A phenylalanine on a helix of our target, an SprT-like family protein from Aquiluna, marks a site where small and hydrophobic side chains lie between a pair of glutamates and the edge of a strand. We approach it with a 66-residue helical minibinder. Nothing here is measured: the structures are predictions, and every statement about binding is inferred from them.

The target: MQERVIELAAKLFQQHGIVNYSFGFDRAIRRAGVCNYRDKRITLSKHLVLTGDLHQIEQVLLHEIAHALCGEGAGHGAIWKNKATELGYLHQRIDGNQIARESARYLGVCPGGHEHFRSRKPTSLLSCKHCAPKFSRRHLIDWSLR

The starting binder: MLSVAQQIEALVRHIRELEQQLEDGRRNPGKMSRADREAKRIATRYFSIQLKLKLEANGLTPEDLR

The binder lays its second helix across this site, with Y46 against the target's F13. Each variant is compared with the parent sequence, meaning the best design so far.

We begin with Q7M/I42Y/Q50W. The binder's Q7 grazes target V19, I42 rests on target I6 and F25, and Q50 on target A10. Predicted affinity is lower, and the model cannot place the binder reliably. Two large rings may crowd the interface. We keep the parent, as we will whenever the prediction falls.

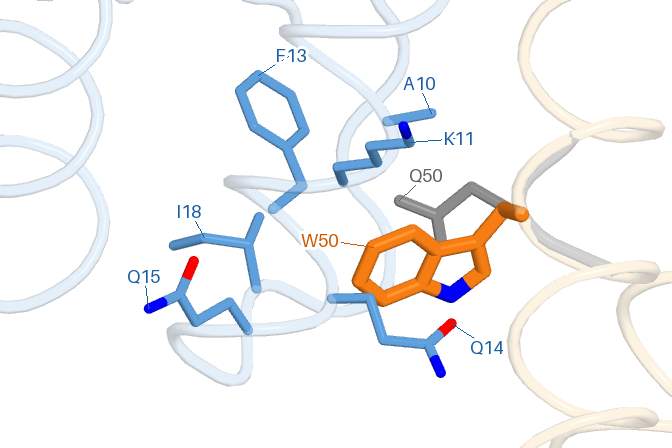
Q50W overlaid on the parent's pose near target A10, F13 and Q14, with the old side chain gray, the new one orange and target residues blue. Throughout, dashed lines are the polar contacts of just the one model drawn; a bond that most other predictions lack is treated as absent in the text.

Next comes R45A/I49E/L53Q. R45 forms salt bridges with target E3 and E7, I49 covers target I6, E7 and A10, and L53 meets target K11, its backbone hydrogen-bonding to target Q14. The variant has lower predicted affinity and no dependable docking. Removing a positive charge while adding a negative one beside the target's glutamates is a plausible cause.

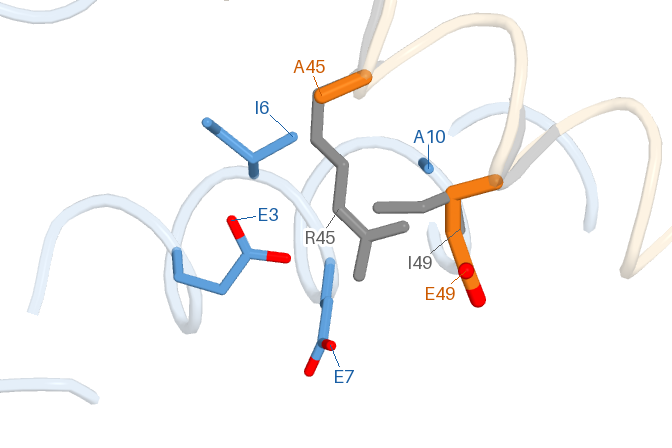
R45A and I49E overlaid on the parent's pose, beside target E3, I6 and E7.

Q7Y/Y46N/Q50V changes the light touch on target V19, the A10 contact of Q50, and Y46, which lies against target A10, F13, S22 and F23 and hydrogen-bonds to the target's Y21 backbone. Predicted affinity comes out lower, with the placement uncertain. Asparagine may be too short to span that surface.

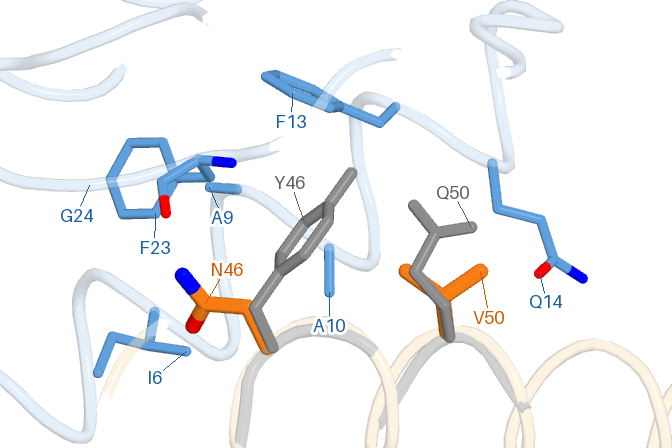
Y46N and Q50V overlaid on the parent's pose, near target A10, F13 and F23.

In E38R/I42Q/F47E, the outgoing E38 brushes target Q2, I42 sits on target I6 and F25, and F47 leans on target S22. Again predicted affinity is lower, and no convincing complex forms. Polar glutamine is probably a poor partner for the hydrophobic I6 and F25.

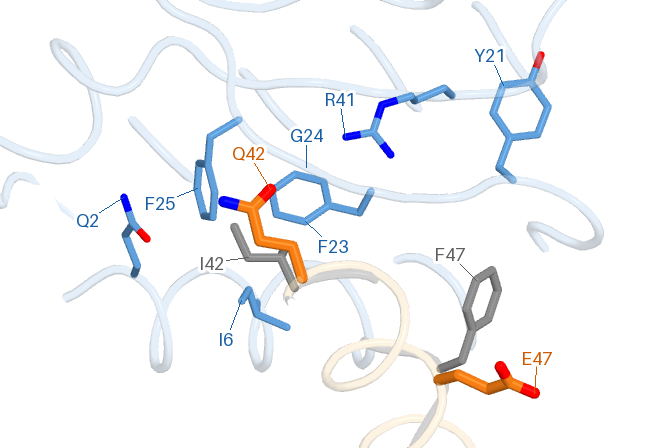
I42Q and F47E near target I6, Y21 and F25.

E38R/R45E/L53A alters the binder's contacts with target Q2, with the glutamates E3 and E7, and with K11 and Q14. The result is lower predicted affinity, without a trustworthy pose. A glutamate at 45 would face like charges, while alanine offers little of leucine's surface.

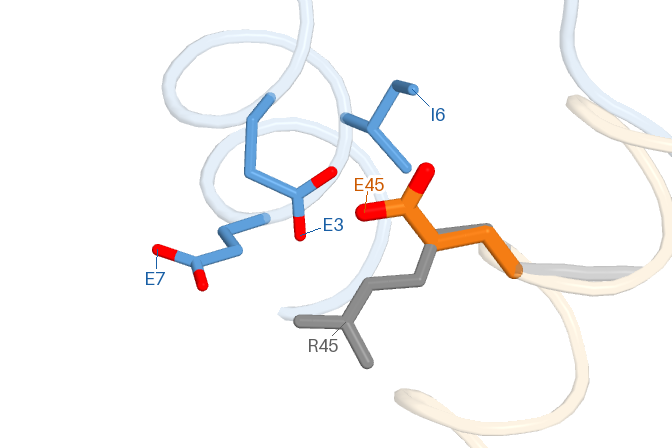
R45E overlaid on the parent's pose, facing target E3 and E7.

Now consider A5P/F47Y/Q50V. The binder's A5 has no stable contact, F47 lies on target S22, and Q50 on target A10. Predicted affinity is much higher, and this becomes the parent sequence. P5 stays off the interface, while Y47 and V50 only skim those same partners, so the contacts do not explain the gain. Q50V also appeared in a variant that fell, so it is no guarantee alone.

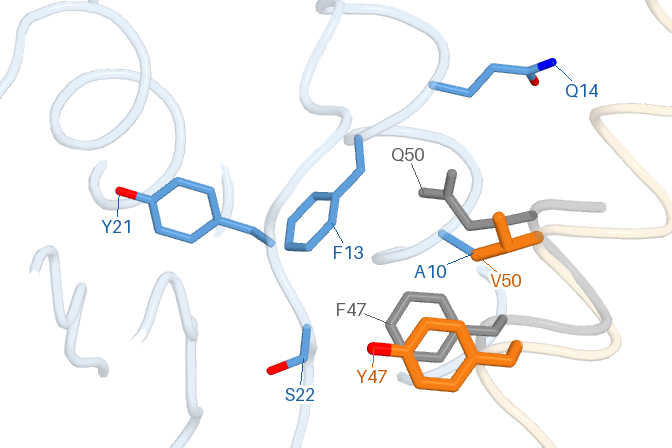
Q50V and F47Y near target A10, Q14 and S22.

On this new parent we try I49Y/L53R/A57V. I49 covers target I6, E7 and A10, L53 meets target A10, K11 and Q14, and A57 just reaches Q14. Predicted affinity is far lower, and the binding mode is unresolved. Tyrosine may be too bulky against the target helix, and arginine could repel target K11.

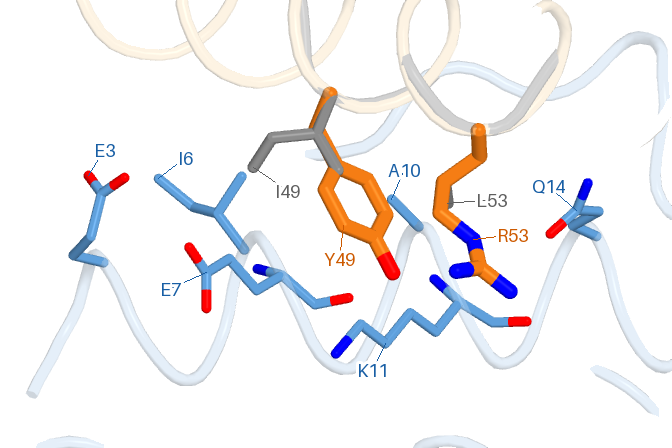
I49Y and L53R overlaid on the parent's pose, near target E7, A10 and K11.

K31R/Y46M/I49V pairs a loop residue that lacks a steady partner with two central ones: Y46, which in this parent also reaches target I6, and I49, on target I6, E7 and A10. Predicted affinity is lower. M46 touches target A9, A10, F13 and F23 but gives up I6, S22 and the Y21 hydrogen bond. V49 also loses I6, and L53 loses its bond to target Q14. New contacts from I42 to target F23 and from V50 to target Q14 apparently do not compensate.

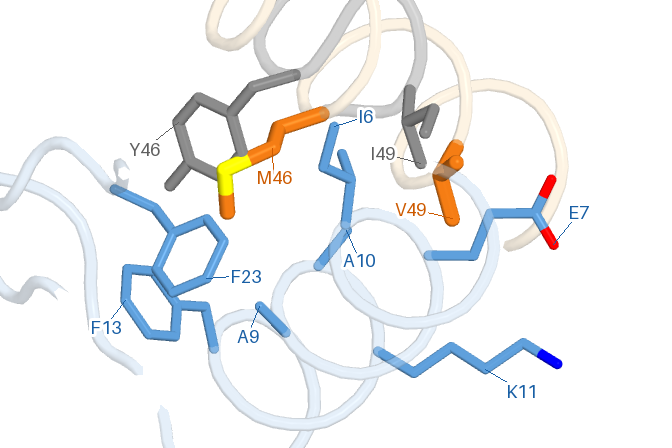
Y46M and I49V near target I6, A10, F13 and F23.

With I42W/I49N/V50F we replace the aliphatic residues over target I6, F25, E7 and A10. The variant shows much lower predicted affinity and no settled position. The rings may not fit, and asparagine removes hydrophobic cover from the target helix.

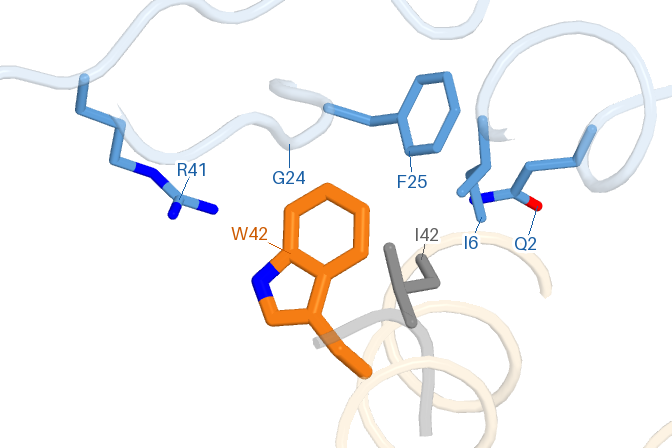
I42W near target I6, F25 and R41.

Y46N/I49D changes the two binder residues that share target I6 and A10. Predicted affinity is far lower, with no credible docking. Both replacements are short and polar, likely leaving that patch uncovered, and aspartate brings negative charge toward target E7.

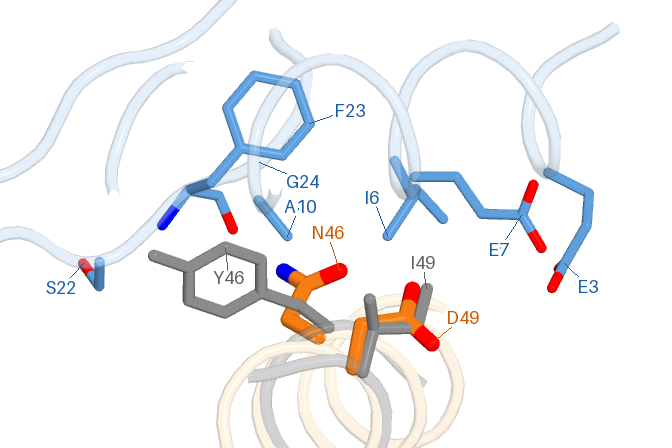
Y46N and I49D overlaid on the parent's pose, near target I6, E7 and A10.

E9K/H14N takes us to the binder's first helix, where neither residue holds a steady contact. Predicted affinity is lower. The new residues make no steady contact either, so the interface offers no explanation.

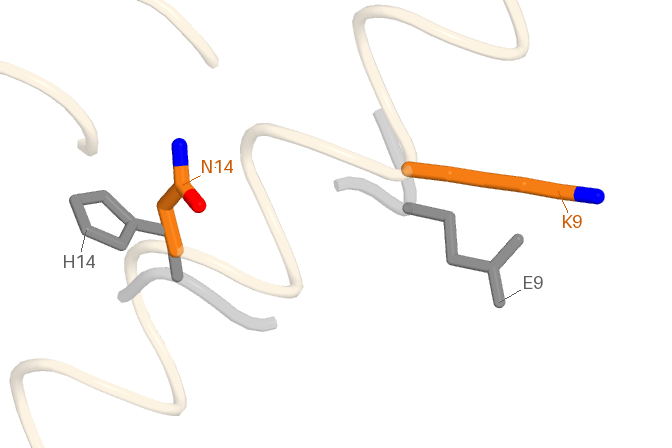
E9K and H14N, with no target residue close enough to be drawn.

In I42L/Y46A/Y47W, I42 gives up its place on target I6 and F25, Y46 its spread around target F13, and Y47 its slight touch on target S22. Much lower predicted affinity follows, and the pose is unreliable. Alanine probably leaves a gap at the center, though the other replacements may contribute.

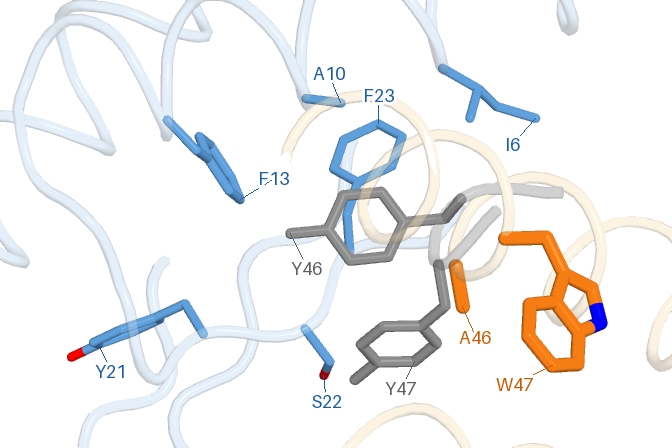
Y46A and Y47W overlaid on the parent's pose, near target F13, S22 and F23.

Y47R/V50N/K54R concerns residues that only graze the target, at S22, A10 and Q14 respectively. Predicted affinity is far lower, and the model finds no firm arrangement. Such light contacts explain little, although asparagine may suit the target's A10 methyl group less well than valine does.

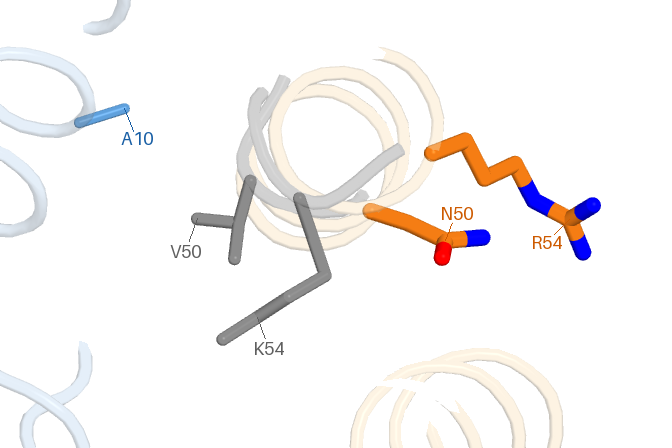
V50N and K54R overlaid on the parent's pose, near target A10.

Then comes R45L/L53Y. In this parent R45 lies along target E3 and I6 and forms a salt bridge with E3, while L53 covers target A10 and K11 and bonds through its backbone to Q14. The variant's predicted affinity is lower. L45 still touches E3 and I6, and Y53 touches A10, K11 and Q14, but the salt bridge and hydrogen bond are gone. Packing alone seems not to make up for them.

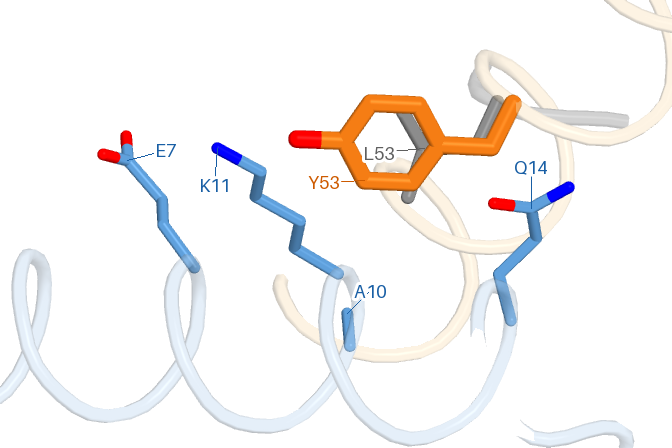
L53Y near target A10, K11 and Q14.

E38P/R45L/I49S edits the faint contact with target Q2, the salt bridge to target E3, and the cover over target I6, E7 and A10. Predicted affinity is much lower, with no secure placement. Beyond the lost charge, serine offers little packing, and proline may disturb the binder's second helix.

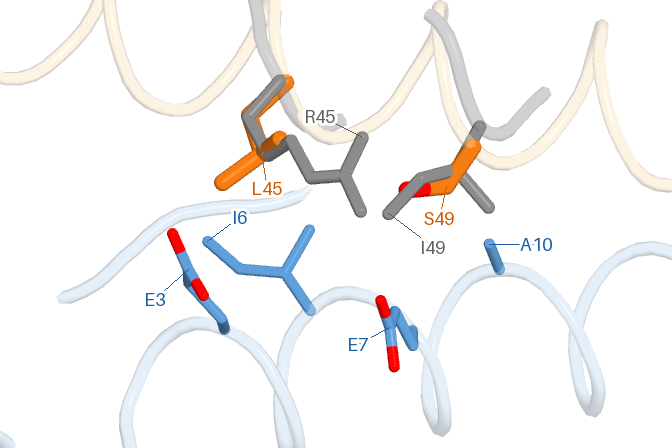
R45L and I49S near target E3, I6 and A10.

E38V/R45K/A57Q changes the arginine paired with target E3 and two residues at the fringes, near target Q2 and Q14. Here predicted affinity is far lower and the docking doubtful. Lysine keeps the charge, so arginine's reach and geometry may matter, but we cannot separate that from the other replacements.

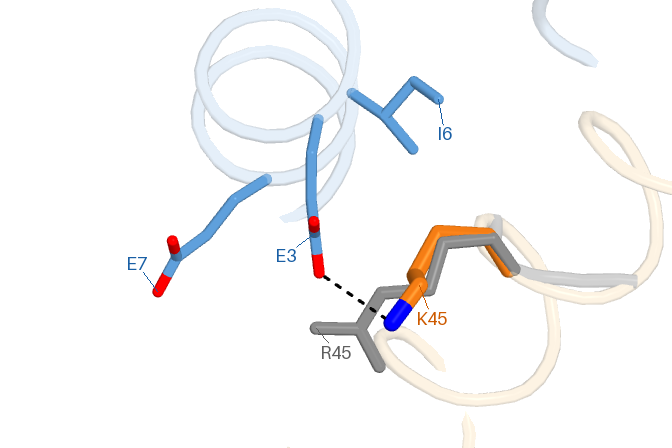
R45K near target E3, I6 and E7.

I42M/Y46N/V50I replaces the residues facing target I6 and F25, F13 and F23, and A10. We get much lower predicted affinity and no well-defined complex. Two replacements are conservative, so suspicion falls on the short asparagine, although it is never tested alone.

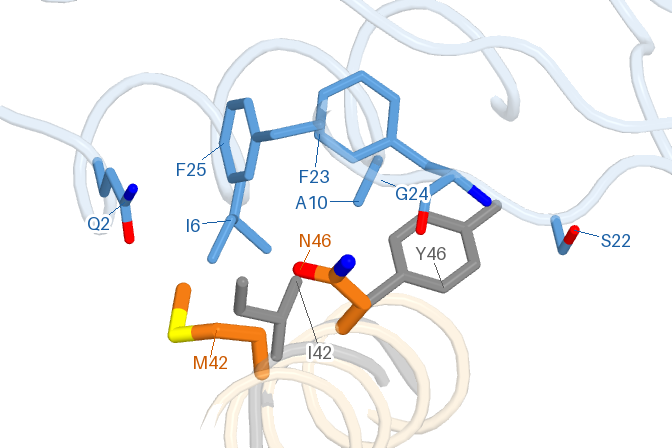
I42M and Y46N overlaid on the parent's pose, near target I6, F23 and F25.

Now take D36E/Y46Q. D36 has no stable partner, while Y46 touches target I6, A10, F13, S22 and F23 and bonds to the Y21 backbone. Predicted affinity is much higher, and the variant becomes the parent sequence. E36 remains off the interface. Q46 keeps I6, A10, F13 and F23 but releases S22 and Y21. The pose shifts: R45 and I49 leave target I6, R45 stops packing against target E3, and the binder's Q7, A10 and L11 close onto target V19. Glutamine may be long enough to reach the patch yet slim enough to let the first helix approach. Methionine, of similar length, brought no gain in its own variant, so size is unlikely to be the whole story, and D36E may contribute.

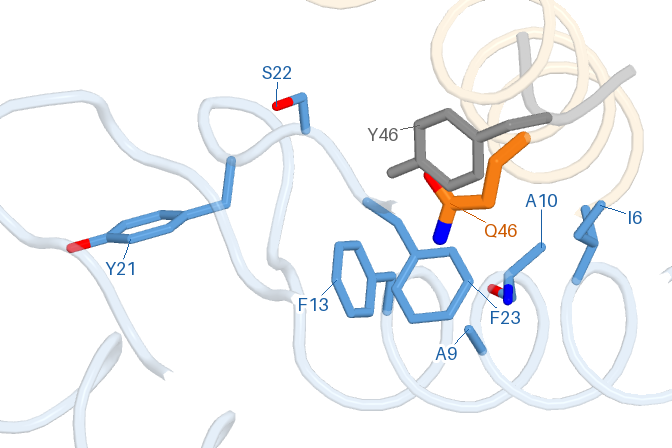
Y46Q near target I6, A10, F13 and F23.

That variant is the overall best. It carries A5P/D36E/Y46Q/F47Y/Q50V, its modelled interface is confident, and its predicted affinity is far higher than at the start.

The final binder: MLSVPQQIEALVRHIRELEQQLEDGRRNPGKMSRAEREAKRIATRQYSIVLKLKLEANGLTPEDLR

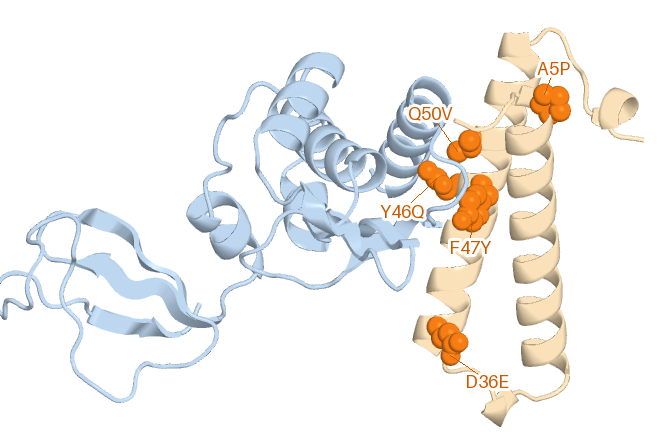
The final complex, target pale blue and binder pale orange, with side chains that differ from the start as orange spheres.

So what does this target want? The predictions favor aliphatic side chains along the binder's second helix: I42 on target I6 and F25, I49 on target E7 and A10, V50 on target A10 and Q14, and L53 on target A10, K11 and Q14. They favor arginine at 45, paired with target E3, and glutamine at 46, reaching target F13 and F23.

Around that core, the final model uses hydrogen bonds to the target's backbone: from Y47 to Y21 and S22, from K54 to Q14, and from H14 to V19. The binder's H14 also bonds to target N20, while its Q7, A10 and L11 gather around target V19.

The predictions disfavor large rings at 42, 49 and 50, alanine or asparagine at 46, short polar residues at 49, and acids facing the target's glutamates. Because the replacements always came in groups, these are patterns across variants, and no single one is proven responsible.